The starting design was a minibinder of 71 residues, modelled against ribosome maturation factor RimM from Pedobacter rhizosphaerae. It laid its second helix across the target, with its first helix and N-terminal loop alongside. All structures and binding effects described here are computational predictions, and none was measured in an experiment.

Target sequence: MKHEEAFYVGYITKTKGLKGEVQVFFEFDDYEQLDFDVVFADMNGKLVPYFVASAKLHPNKTGYFNFDDVDHIDKAQPLLKKKLYLPLSQMPEHDADEFFYTDLKGFTAVDETLGELGEILEVNEYPQQFVATVMYRETEILFPLNEDFIVEIDDEEKVLNLDLPEGLLDIYLSN

Starting design: QPFFFKSLEEFEEAIQKRFDYLFSRYQILKQKIENDGKASEKELRRAIEGLYFLLNLYEIQKERFEKQEQQ

This is the structural model for those sequences.
Amino acid sequence: MKHEEAFYVGYITKTKGLKGEVQVFFEFDDYEQLDFDVVFADMNGKLVPYFVASAKLHPNKTGYFNFDDVDHIDKAQPLLKKKLYLPLSQMPEHDADEFFYTDLKGFTAVDETLGELGEILEVNEYPQQFVATVMYRETEILFPLNEDFIVEIDDEEKVLNLDLPEGLLDIYLSN
Amino acid sequence: QPFFFKSLEEFEEAIQKRFDYLFSRYQILKQKIENDGKASEKELRRAIEGLYFLLNLYEIQKERFEKQEQQ
């Protein structure tokens, strides 16, 4: 498992008892939606799999884990302070959407009708949608981002091709 | 100038005009889907997303105008 194929969820804070149970602090806000069948610990720059025998999650971003073959405190001690990861494929849809749209910052937006809109300076989440900000002809304009308006993402050239609804940006052009 | 409209009233009139147009289009598309089927569902989603955007834009720009008047 490479780090680029995983996402960070938290780290082991301490051992609990003598039978290898560890306490985990979660830094991934939606940790209760995650599936903890196997986790990957960062052991000196390498992601090492640990199969979860049991996990108890608590509301204060804390969990108590037992791993297969980690059945004594001596085996748990080397795991202290180690960062834990899950496969990127397990990321919840909302969290993946937030990452996806905010990662478009820096792309040049090009609309099929209006042509080049400019470099995306910000992407913010509002009720029901993500909204991008560009500087178009020295004026700050906003437009929505979602799958229905995106035609193509050219990651090599950093170009976002859009097909915005007809007339949507006319409010900026009515002067 | 980061914004084209000189007053909140001018902005409100412009955005109301755009909202009324898209809302009218939304109602037409909704009827077509109920009568004629699936061909317009993507157009309906696009209209709904446009309406959400106009509501968000209104709140964002209204706050900017209100801050300007407090200075």

At the center, binder F53 sat among the target's nonpolar V131, L142, F143, P144 and L168. Binder F5, F11, A14, I15 and L57 gathered around target I171. The binder's R18, R45, R46 and R64 formed salt bridges with the target's D170, D148, D163 and E140, respectively.

The first step combined K42Y, R46L and L54Y, and predicted affinity stayed about level. Y42 rested against target D148, and Y54 reached the backbone of target L168 with a hydrogen bond. L46 still touched target F149 but gave up the arginine's salt bridge and backbone hydrogen bonds. Gains and losses may have cancelled, and the starting design remained the running best.

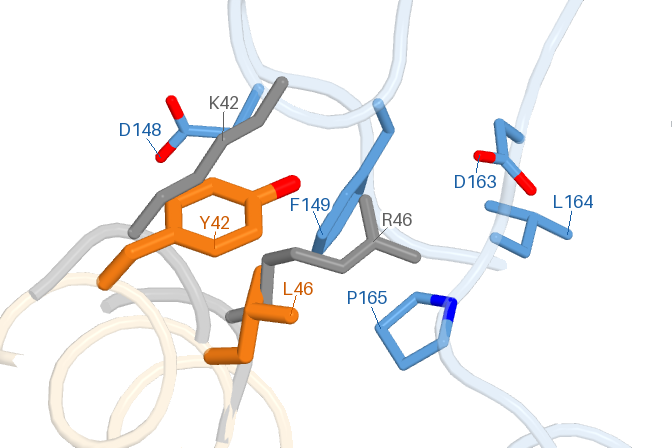
R46L and K42Y near target D148, F149 and D163, with old side chains gray, new ones orange and target residues blue. Here and below, any dashes link polar atoms that lie close in one sampled model; the text counts only contacts that most of the models share.

Next came R18L, N56D and R64I, which left the modelled interface about as good as before. L18 traded a salt bridge for nonpolar contact with target L168 and I171, while I64 lost hold of target E140. D56 hydrogen-bonded to the backbone of target Q128 and Q129. Together these swaps absorbed the loss of salt bridges, but none was kept.

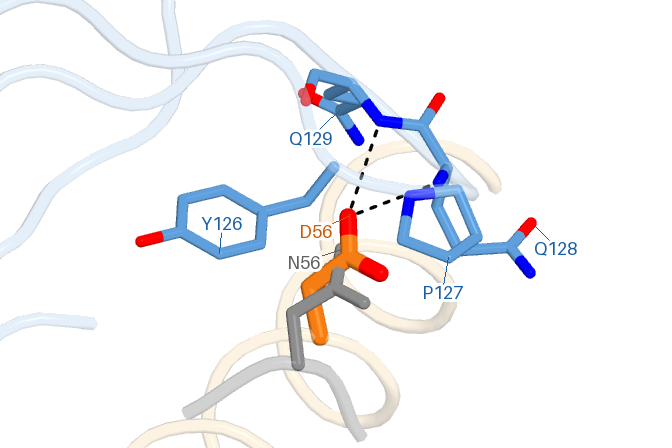
N56D beside target Y126, P127, Q128 and Q129.

With I15L, predicted affinity hardly moved. Leucine lay against target I171 just as isoleucine had, suggesting that either branching pattern served here. The binder kept I15.

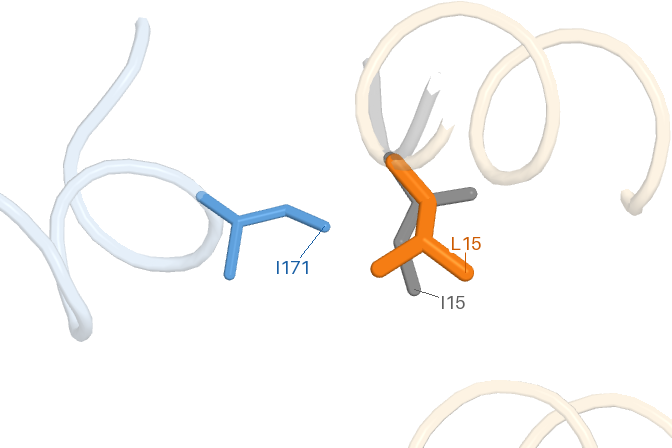
I15L next to target I171.

L54Y was then tried alone, and the modelled interface improved. Leucine had only grazed target L168, whereas tyrosine leaned on L168 and I171 and hydrogen-bonded to the L168 backbone. A longer ring with a polar tip appeared to suit this mix of nonpolar side chains and accessible backbone. The result also implied that K42Y and R46L together had offset this benefit in the first step. This design became the running best.

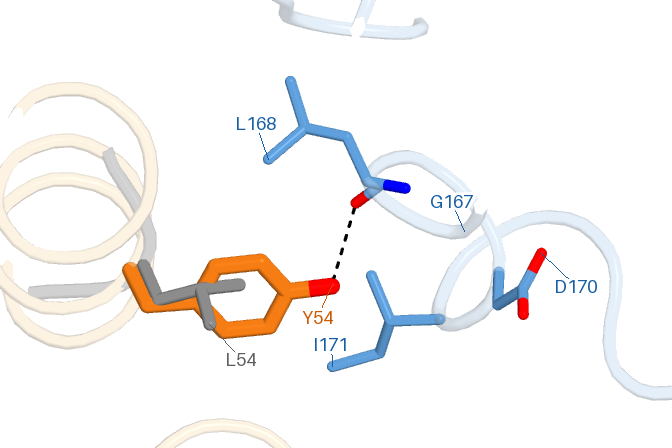
L54Y with target L168 and I171.

When R18Q, G50F and E69A were made together, predicted affinity decreased. F50 found target P165 and L168, but Q18 lost the hydrogen bond that arginine made to the backbone of target G167 in the running best. Binder E49 also came close to the like-charged target D148, while position 69 stayed off the interface. Either the lost bond or the repulsion could have contributed, and all three swaps were dropped.

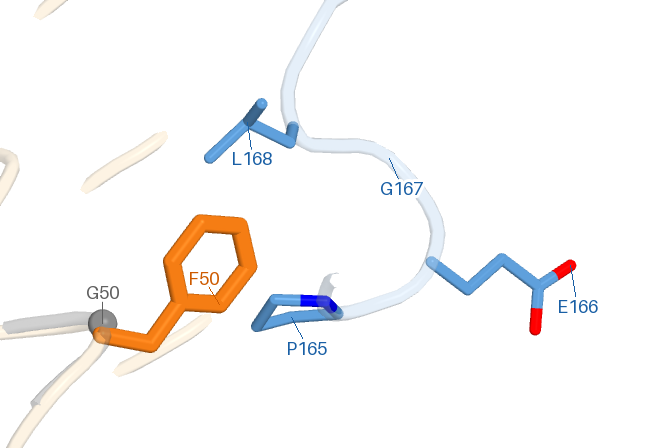
G50F near target P165, G167 and L168.

The following step made A14I, E49G and G50F, and predicted affinity increased. F50 covered target P165, G167 and L168, where glycine had offered almost nothing. G49 gave up the glutamate's side-chain contacts with target Q129, N146 and F149, yet kept the backbone hydrogen bond to Q129. I14 made no lasting contact in this model.

Since G50F had also appeared in the previous step, its company evidently mattered. Removing an acid near target D148 may have let the new ring pay off, although no swap was isolated. All three entered the running best.

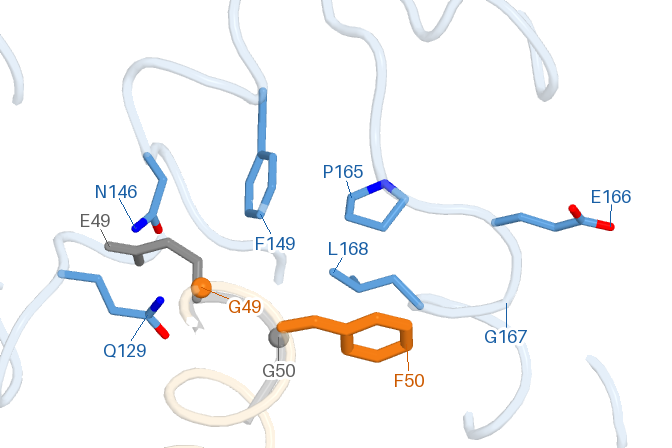
E49G and G50F with target Q129, N146, F149, P165 and L168.

R64K made no appreciable difference to the modelled interface. The shorter lysine kept the positive charge but scarcely reached target E140. As with R64I earlier, that salt bridge seemed dispensable, though R64 was retained.

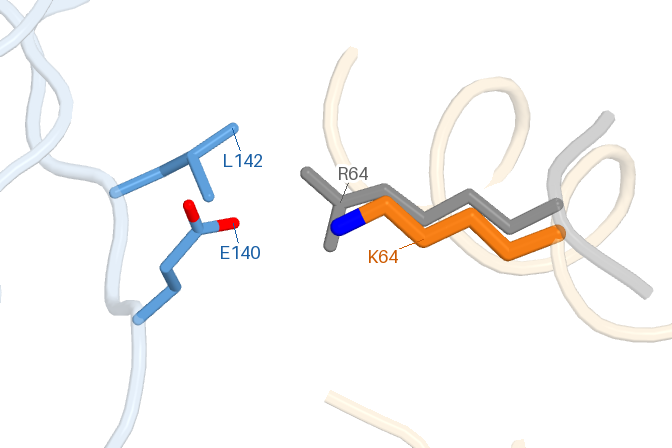
R64K beside target E140 and L142.

After Q1F, predicted affinity was essentially unchanged. Glutamine had only brushed target T139 and E140, and phenylalanine found no stable partner at the loose end of the chain. The swap was set aside.

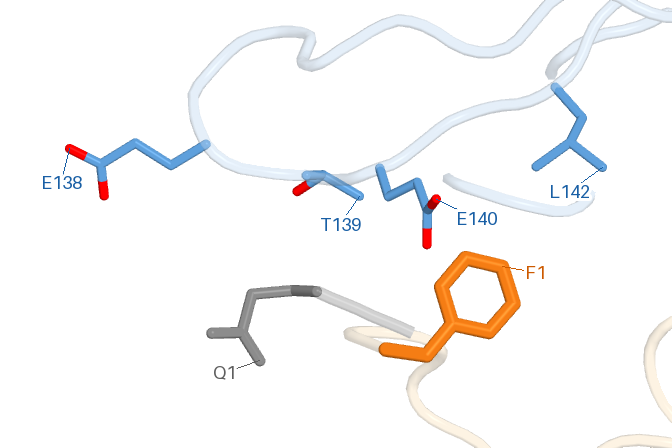
Q1F near target T139 and E140.

The step to F53H caused the modelled interface to deteriorate. Histidine retained much of the central packing and hydrogen-bonded to the backbone of target L142, but lost touch with target V131 and Q129. Hydrogen bonds from binder Y54 and N56 disappeared too. A smaller, more polar ring probably filled this nonpolar site less well, and F53 stayed.

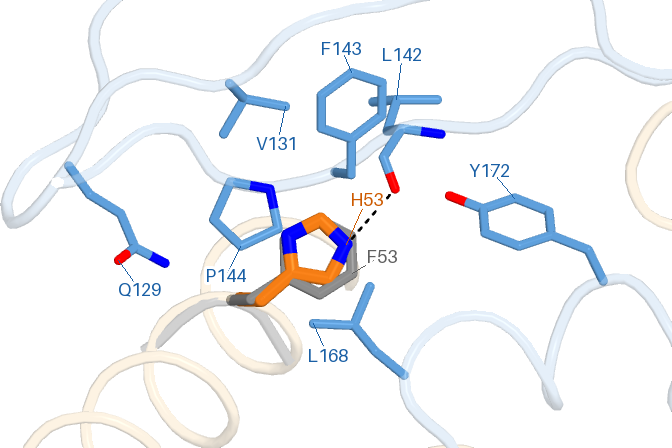
F53H among target V131, L142, F143, P144 and L168.

Pairing G49I with L57W decreased predicted affinity sharply. Both swaps added contacts: I49 met target N146, D148 and F149, while W57 reached target L142 and hydrogen-bonded to Y172. However, binder F3 came away from target Y172, and binder F5 and I15 from target I171. The extra bulk may have pushed these neighbors out of place, though the pair could not show which swap was responsible. Neither was kept.

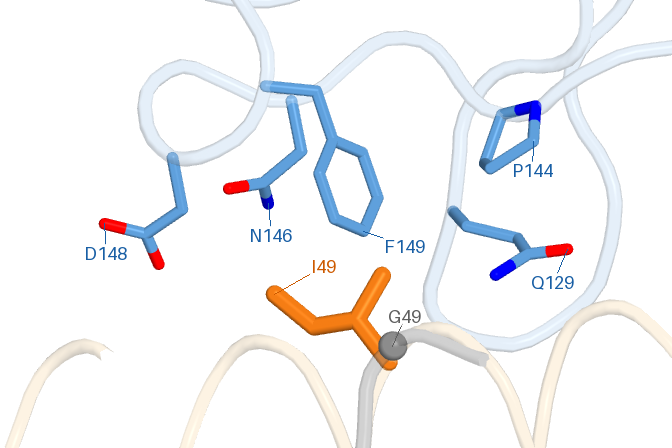
G49I facing target Q129, N146, D148 and F149.

R18I followed on its own, and the modelled interface deteriorated. Arginine had lain along target D170 and I171, while isoleucine reached only I171. Binder F50 also lost target G167, and binder Y54 its backbone hydrogen bond. Reach or shape may have mattered more than charge alone, given that leucine had been tolerated here alongside other swaps. The running best kept R18.

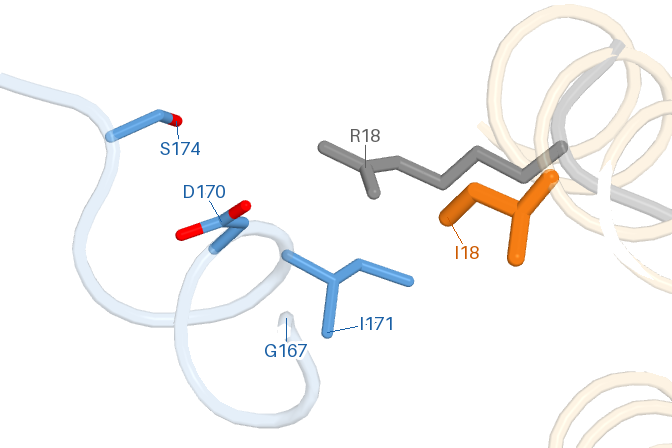
R18I next to target D170 and I171.

Predicted affinity decreased with F5T, F11L and F50I. T5 no longer touched target I171, and L11 lost what little contact phenylalanine had made there. I50 held target P165 and gained F149, but left G167 and L168. Binder F3 and I14 moved onto target I171, apparently without making up for the missing aromatic rings. These swaps were discarded.

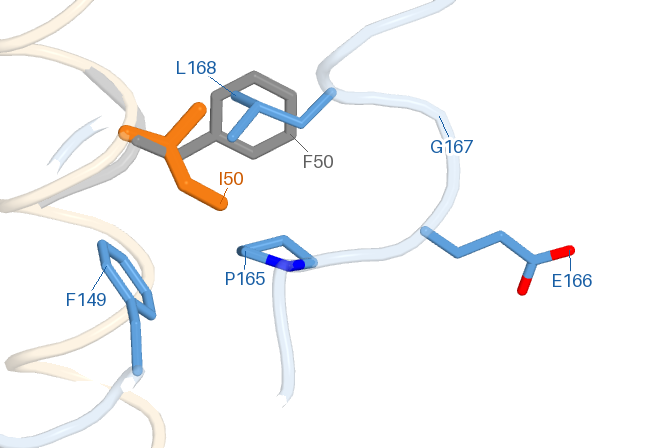
F50I with target F149, P165, G167 and L168.

The combination of F3Y, F5V and R46Y also lowered predicted affinity. Y3 slipped off target Y172, and V5 fell short of target I171. Y46 packed against target F149 and P165 and still made backbone hydrogen bonds, but a neutral ring could not form the salt bridge with target D163. The cost could have come from the loop, the lost charge or both, and the running best stood.

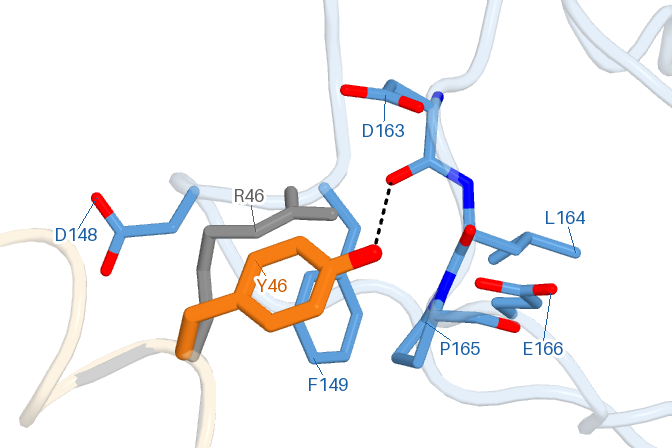
R46Y near target D148, F149, D163 and P165.

With F53Y, the modelled interface held steady. Tyrosine preserved most of the central packing and added hydrogen bonds to target Y172 and the L142 backbone, while contact with target V131 and the hydrogen bond from binder Y54 were lost. Set beside F53H, this suggested that the site accepted a polar group as long as the six-membered ring remained. F53 was left in place.

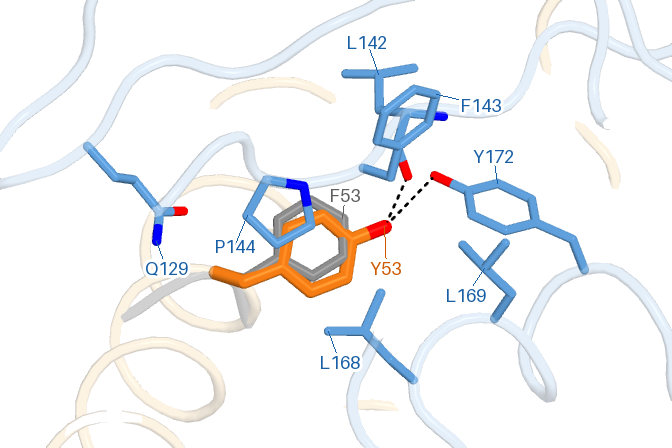
F53Y among target L142, F143, P144, L168 and Y172.

Making F5L, I15V and R46A brought a large decrease in predicted affinity. L5 lost target I171, and V15 only just reached it. A46 retained contact with target F149 but none of the arginine's bonds to target D148 and D163. Trimming both ends of the interface at once probably explained the size of the drop, and none of these swaps was carried forward.

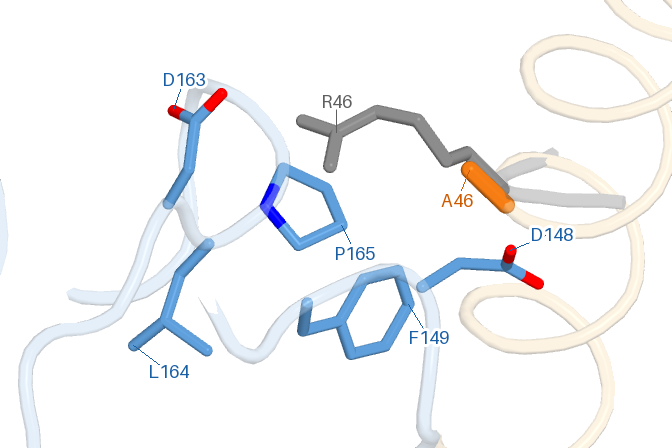
R46A beside target D148, F149 and D163.

Another step joined F5W with Y52Q, and the modelled interface improved. W5 spanned target I171 and Y172, taking up the Y172 contact that binder F3 lost. Q52 rested against target Q129, whereas tyrosine had rested against Q128. A broader ring at position 5 was a plausible contributor, since the smaller residues tried there had all lost contact, but the two swaps were never separated. Both entered the running best.

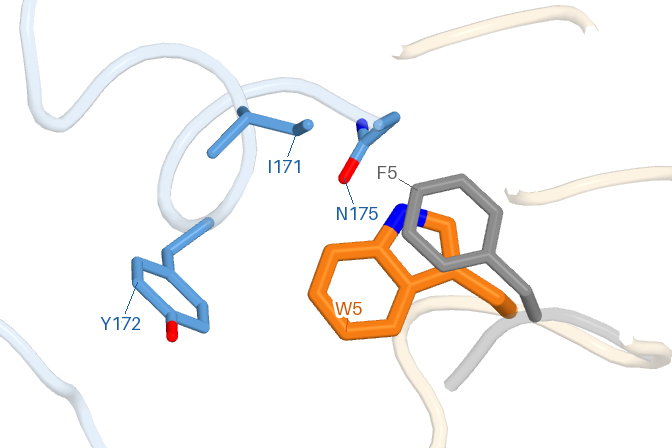
F5W against target I171 and Y172.

That design was the best overall, carrying F5W, A14I, E49G, G50F, Y52Q and L54Y. Its interface was modelled with confidence, and its predicted affinity was far higher than at the start.

Final design: QPFFWKSLEEFEEIIQKRFDYLFSRYQILKQKIENDGKASEKELRRAIGFLQFYLNLYEIQKERFEKQEQQ

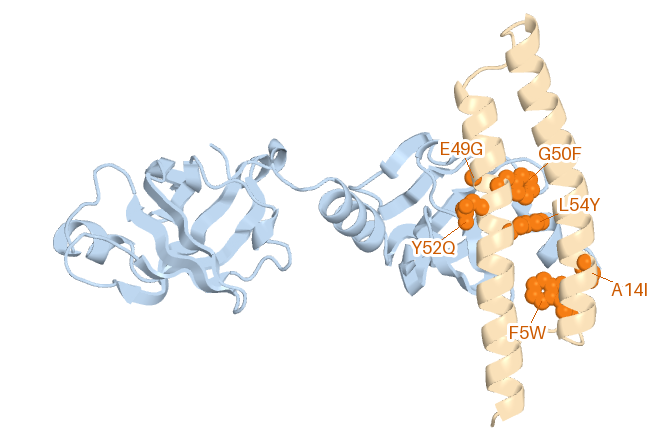
The whole final complex, with the target pale blue, the binder pale orange and the side chains that differ from the start as orange spheres.

For this target, the predictions favor aromatic coverage of the nonpolar surface. The clearest preferences are phenylalanine or tyrosine at binder position 53, over target L142, F143 and P144, and tyrosine at 54, by the backbone of target L168. On evidence from combined swaps, they also favor a large ring at 5 against target I171 and Y172, and phenylalanine at 50 over target P165 and L168, accompanied by glycine at 49. Isoleucine or leucine suits position 15. Arginine is preferred at 46, facing target D148 and D163, and at 18, along target D170, whereas positions 1 and 64 appear more forgiving.

The predictions argue against histidine at 53 and isoleucine at 18. Less directly, they discourage smaller side chains at 5, removing the charge at 46, and adding bulk at 49 and 57 together, where new contacts came at the expense of existing ones.